The binder covered a surface of a response regulator from Aggregatilinea where a helix bearing arginines and hydrophobic side chains lay beside a loop and the start of another helix. The binder itself was a 64-residue minibinder that made contact through two helices.

Target sequence: MLKVERMATILIIEDELVLQRTLRRLLELEGHIVIAADNGIHGVKAAQEHKPDLIFCDIRMPALDGYGTLARLQQSQATASIPFVFMTAKASRTDIEQGLSLGIDNYLTKPFEASELLTIVNDKLYPG

Starting binder: QDEEEEEWEKLFLEALEKIAELRAKRSKKGGGMTEEEEEEYSRFEFQMNLYEQVRKRKKEEEEQ

All structures and effects on binding described here were computed, and none came from an experiment. Each step made several substitutions in the baseline, the best binder so far, so their individual effects could only be inferred.

The first step was F46W+L50I+E61M. Binder F46 lay against target L19, K110, P111 and F112, L50 met target T22 and A114, and E61 grazed target L29. The modelled interface deteriorated sharply. W46 kept its neighbours and hydrogen-bonded to the F112 backbone, and M61 settled against L29, but I50 traded its partners for F112. Isoleucine, branched close to the backbone, may have fitted poorly.

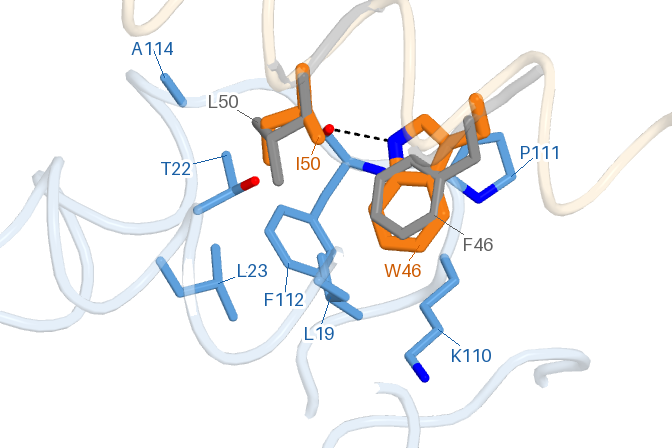
F46W+L50I near target L19, T22, F112 and A114, with old side chains gray, new ones orange and target residues blue. Only one of the repeated predictions is pictured each time, with dashes for its possible hydrogen bonds; a bond that most other predictions lack is treated as absent in the text.

The starting binder next received E5D+Q47T+K58Y. E5 formed a salt bridge with target R25, Q47 hydrogen-bonded to target E16 and touched V18, and K58 rested on target L29. The modelled interface improved, and this became the baseline. D5 kept the bridge, T47 contacted V18 and L19, and Y58 lay against R25 and L29 while hydrogen-bonding to the R25 backbone. Threonine's methyl group and tyrosine's ring plausibly suited these nonpolar surfaces.

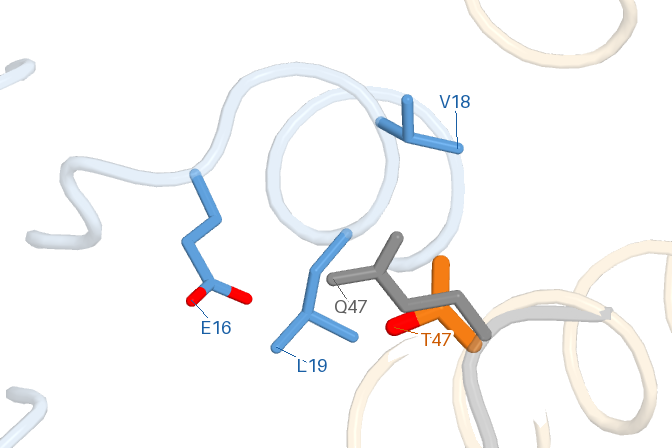
Q47T beside target E16, V18 and L19.

F46Y+L50I+E61S altered F46, against target L19 and K110 to F112; L50, against target T22 and A114; and E61, now against target L29. The predicted effect was negative. Y46 retained only P111, I50 exchanged A114 for F112, and S61 scarcely reached L29. A hydroxyl may have been unwelcome in this largely nonpolar site.

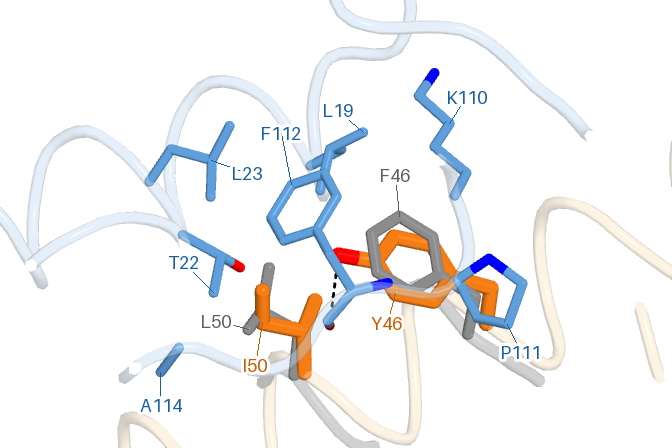
L50I+F46Y with target L19, T22, P111, F112 and A114.

In D5Y+E7R+T47I, D5 and E7 had paired with target R25 and R21, respectively, and T47 with target V18 and L19. The step was predicted to diminish binding. I47 added contact with E16, but Y5 and R7 lost their salt bridges. Removing negative charge opposite the arginines probably cost something.

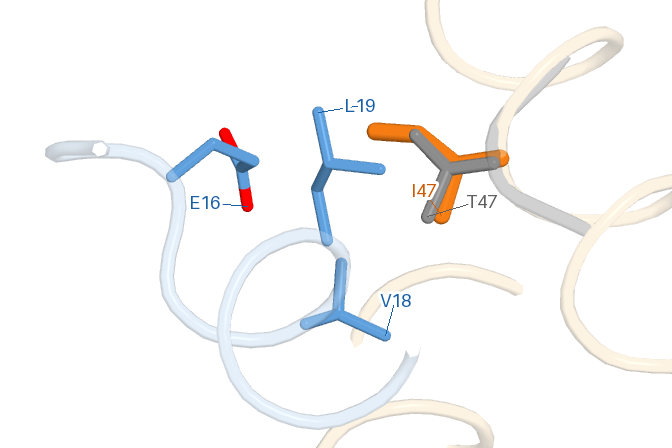
T47I beside target E16, V18 and L19.

Then came W8Y+R43Q+Q53K. W8 covered target R21, T22 and R25, hydrogen-bonding to T22. R43 by now only brushed target E16, while Q53 hydrogen-bonded to target E113 and the A114 backbone. The predicted effect was strongly negative. Y8 kept tryptophan's partners and K53 formed a salt bridge with E113, but the bond to A114 vanished, as did that from Y58 to R25. These losses, or the smaller ring, may have mattered.

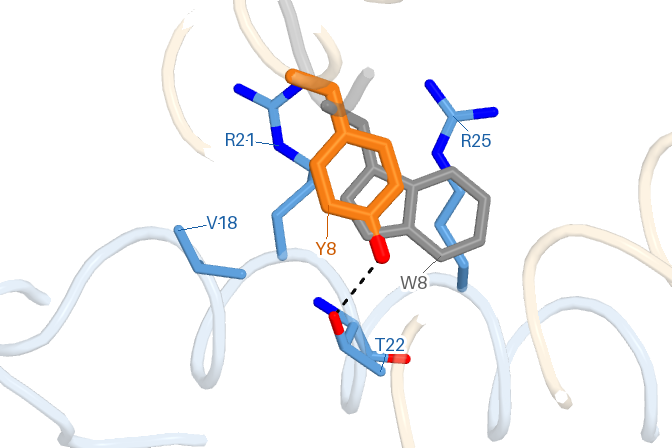
W8Y against target V18, R21, T22 and R25.

N49Q+L50V+V54M involved N49, just within reach of target E113; L50, on target T22 and A114; and V54, on target T22, R25 and L26. Predicted binding fell steeply. The binder could not be placed reliably, so its contacts offered no explanation. Shrinking one central side chain while lengthening another may have spoiled the fit.

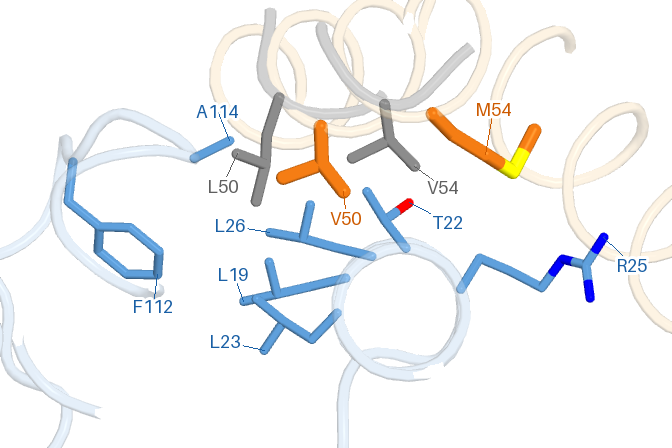
L50V+V54M laid onto the baseline's pose, near target T22, R25, L26 and A114.

Before E4R+L11K+Y58I, E4 paired with target R24, L11 touched target L17 and V18, and Y58 spanned target R25 and L29. The modelled interface was essentially unchanged in quality, and the baseline stayed. R4 approached the like-charged R24 but found a salt bridge with target E28, perhaps in compensation. K11 made only faint contact. I58 still covered R25 and L29, suggesting that tyrosine's hydrogen bond was dispensable here.

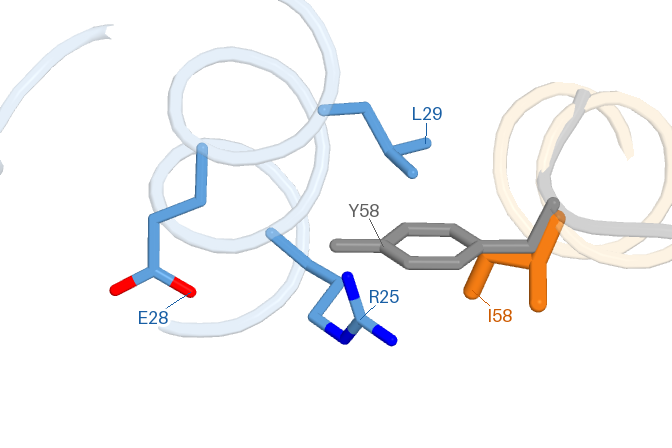
Y58I beside target R25, E28 and L29.

Q1R+E7Q+R57M replaced Q1, which skimmed target R25; E7, paired with target R21; and R57, loosely near target L26, L29 and E30. The predicted effect was neutral, and the substitutions were not kept. R1 found no lasting partner and Q7 lost the salt bridge, while M57 nestled against L26 and L29. Hydrophobic contact may have offset the lost charge pair.

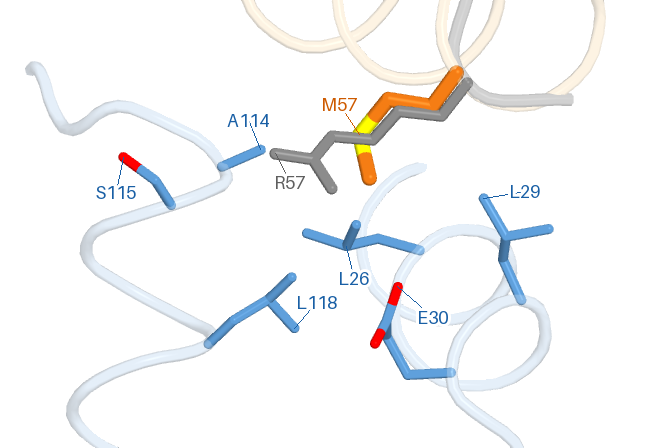
R57M near target L26, L29, E30 and A114.

The step E4Y+A15D+F46I changed E4, bridged to target R24; A15, lightly touching target V18; and F46, set against target L19 and K110 to F112. The modelled interface deteriorated. Y4 had no stable contact, D15 brought negative charge close to target E16, and I46 lost L19 and F112. Both repulsion and a less well filled site were plausible causes.

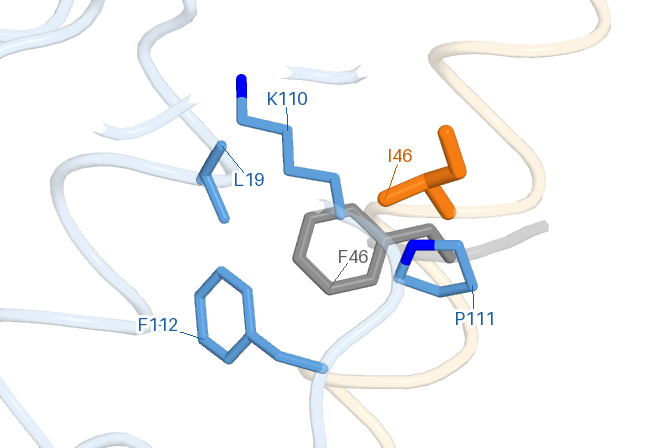
F46I with target L19, K110, P111 and F112.

For L11P+R57K+Y58F, the old contacts were L11 with target L17 and V18, R57 weakly with the region around target L26, and Y58 with target R25 and L29. This was predicted to diminish binding greatly. K57 gained a salt bridge with E30, but F58 lost R25, and binder W8 parted from target T22. Proline lacks a backbone amide hydrogen and may have distorted the helix carrying W8.

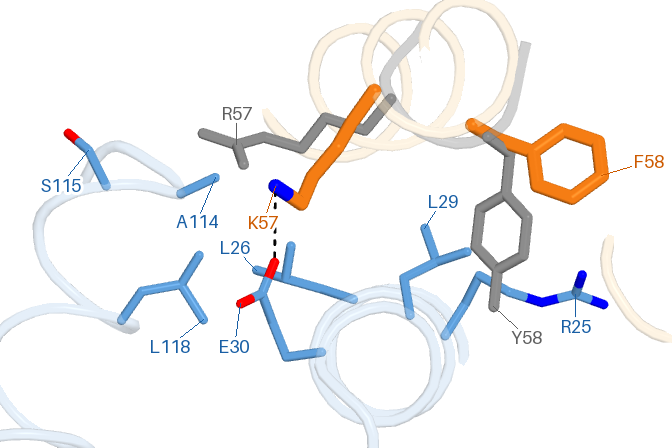
R57K+Y58F near target R25, L26, L29 and E30.

E4D+D5E+E61H acted on E4 and D5, paired with target R24 and R25, and on E61, against target L29. It was predicted to boost binding and became the baseline, with position 5 back to its original glutamate. All these partners were retained, so the contacts did not explain the gain. Histidine may have suited leucine better than a carboxylate did, or the acids' lengths may have matched the arginines better.

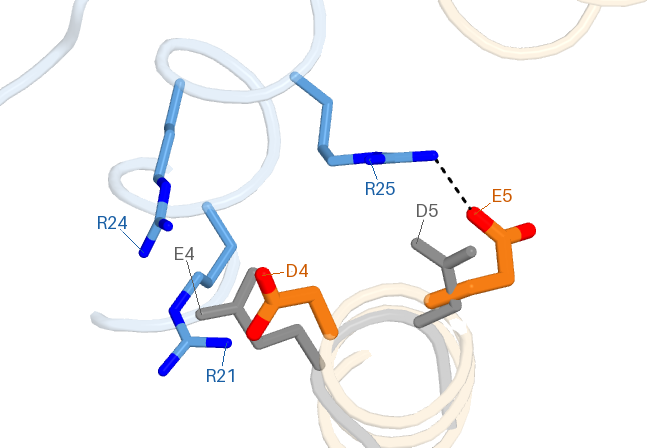
E4D+D5E facing target R21, R24 and R25.

That baseline received L11F+Y51F+V54A. L11 touched target L17, Y51 grazed target T22, and V54 sat among target T22, R25 and L26. The modelled interface deteriorated markedly. F11 added V18 and F51 still grazed T22, but A54 reached only L26. The polar links from D4, W8 and Y58 also disappeared, suggesting that valine had helped seat the helices.

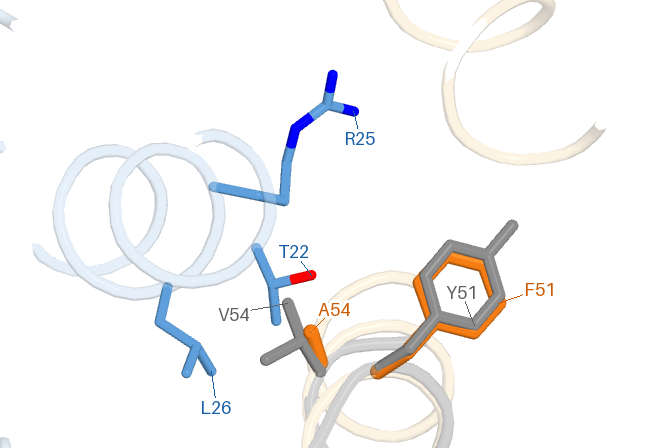
V54A+Y51F beside target T22, R25 and L26.

F12L+F46L+R57F followed, with F12 resting on target V18, F46 on target L19 and K110 to F112, and R57 now on target A114. The predicted effect was severely negative. No dependable pose emerged, leaving the cause uncertain, although losing aromatic bulk at 46 fitted the earlier result with isoleucine.

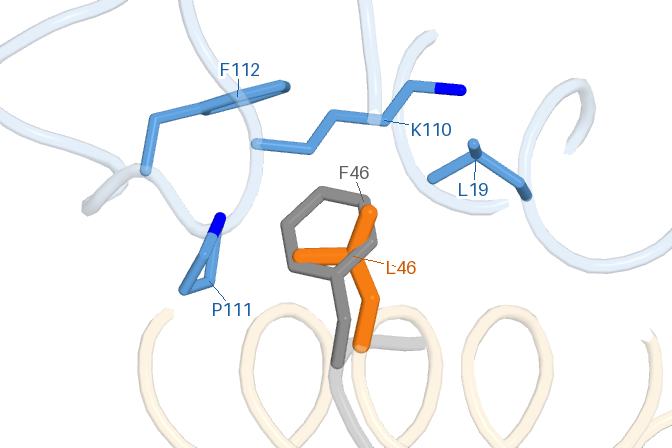
F46L with target L19, K110, P111 and F112.

In E7Q+L50Q+Y58I, E7 had paired with target R21, L50 had contacted target T22, L23 and A114, and Y58 had covered target R25 and L29. Predicted binding dropped heavily. Q50 moved to L19 and hydrogen-bonded to the F112 backbone, while Q7 and I58 made only slight contact. Since E7Q and Y58I had each appeared in neutral steps, the polar amide in leucine's hydrophobic site was the likeliest cause.

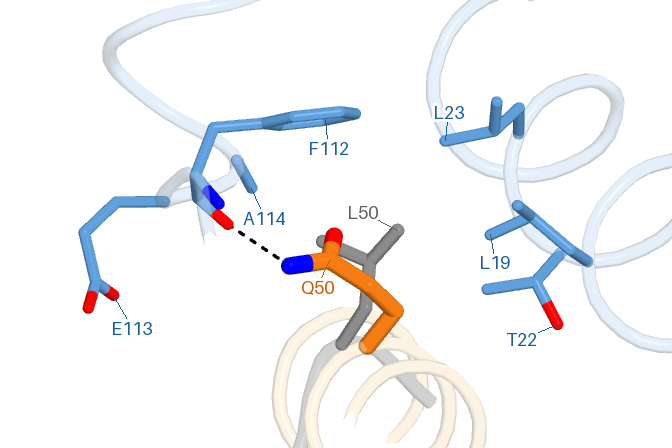
L50Q among target L19, T22, L23, F112 and A114.

L11F+L50I+Y58F changed L11, on target L17; L50, on target T22, L23 and A114; and Y58, on target R25 and L29. The modelled interface deteriorated substantially. F11 added V18, and F58 kept its neighbours without the hydrogen bond. I50 gained F112 and E113 but lost L23, again suggesting that leucine's shape mattered as well as its hydrophobicity.

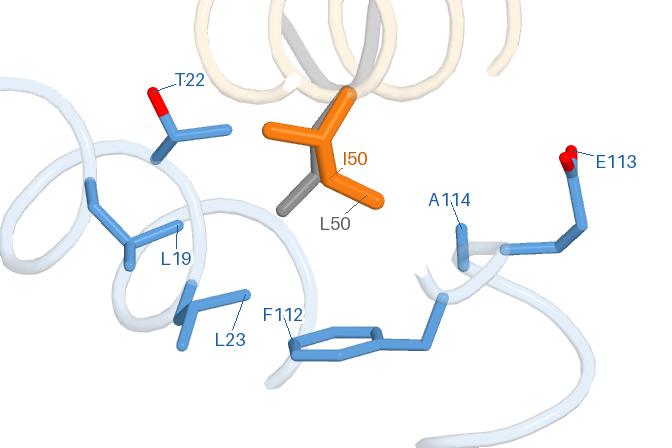
L50I among target T22, L23, F112, E113 and A114.

With F46A+R57Q+Y58K, the residues replaced were F46, against target L19 and K110 to F112; R57, against target A114; and Y58, against target R25 and L29. The step was predicted to diminish binding sharply. A46 kept only F112, Q57 hydrogen-bonded to E30, and K58 placed positive charge near R25. Binder L50 also lost target T22, so removing the ring at 46 may have shifted the helix.

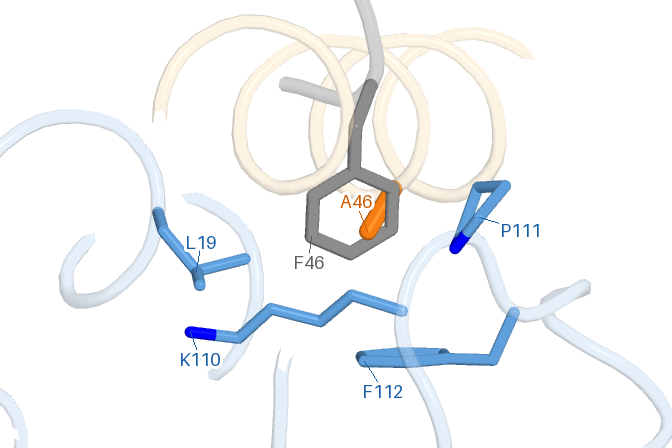
F46A with target L19, K110, P111 and F112.

D4E+Q53D+H61N involved D4, paired with target R24; Q53, hydrogen-bonded to target E113 and the A114 backbone; and H61, on target L29. The predicted effect was negative. N61 kept L29 and E4 kept R24, but E4 also neared target E28. D53 lost its hydrogen bonds and faced E113, making repulsion between acids a likely contributor.

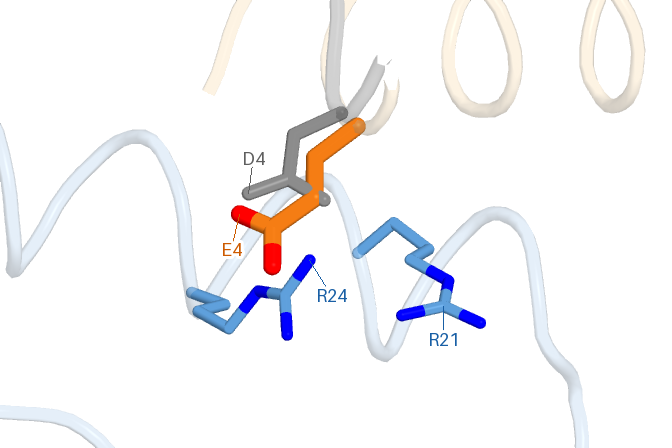
D4E near target R21 and R24.

In D4S+E7K+L11I, D4 and E7 had formed salt bridges with target R24 and R21, and L11 had touched target L17. The modelled interface deteriorated greatly. S4 held no steady contact, K7 confronted the like-charged R21, I11 shifted to V18, and W8 lost its hydrogen bond to target T22. Lost charge complementarity probably loosened the first helix.

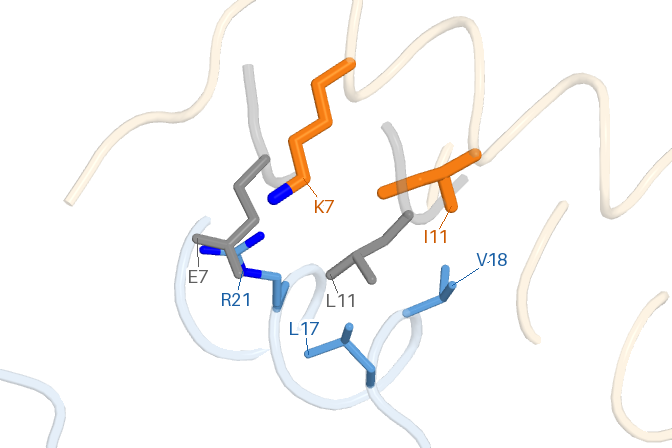
L11I+E7K beside target L17, V18 and R21.

The best binder overall was therefore the one produced by E4D+D5E+E61H. It differed from the start by E4D+Q47T+K58Y+E61H, and its confidently modelled interface was predicted to be far better.

Final binder: QDEDEEEWEKLFLEALEKIAELRAKRSKKGGGMTEEEEEEYSRFEFTMNLYEQVRKRYKEHEEQ

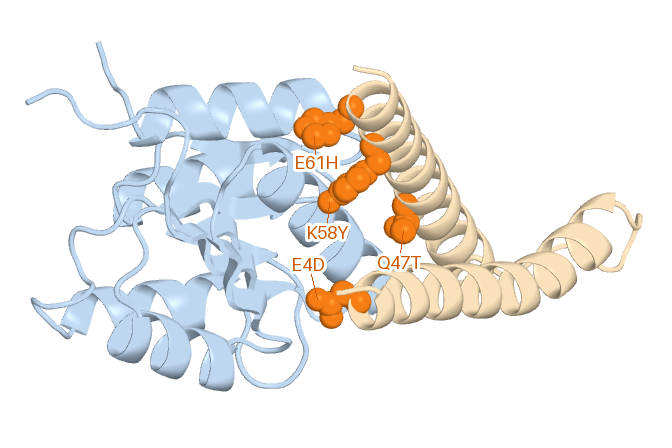
The final complex, with the target pale blue, the binder pale orange and side chains that differ from the start as orange spheres.

For this target, the predictions favored a nonpolar centre: binder F46 against target L19 and K110 to F112, L50 against target T22, L23 and A114, and V54 against target T22, R25 and L26. Every step altering these positions fared worse, although none isolated a substitution. Around them, the predictions favored W8 across target R21, T22 and R25, a neutral hydrogen-bonding Q53 at target E113 and A114, a compact T47 at target V18 and L19, and rings at 58 and 61 over target L29.

Acids at binder positions 4, 5 and 7 complemented target R24, R25 and R21, though losing a single pairing could be tolerated. The predictions argued against proline within the first helix, positive charge at 7 or 58, acids beside target E16 or E113, and any resizing, rebranching or added polarity in the nonpolar centre, even when it brought a new hydrogen bond.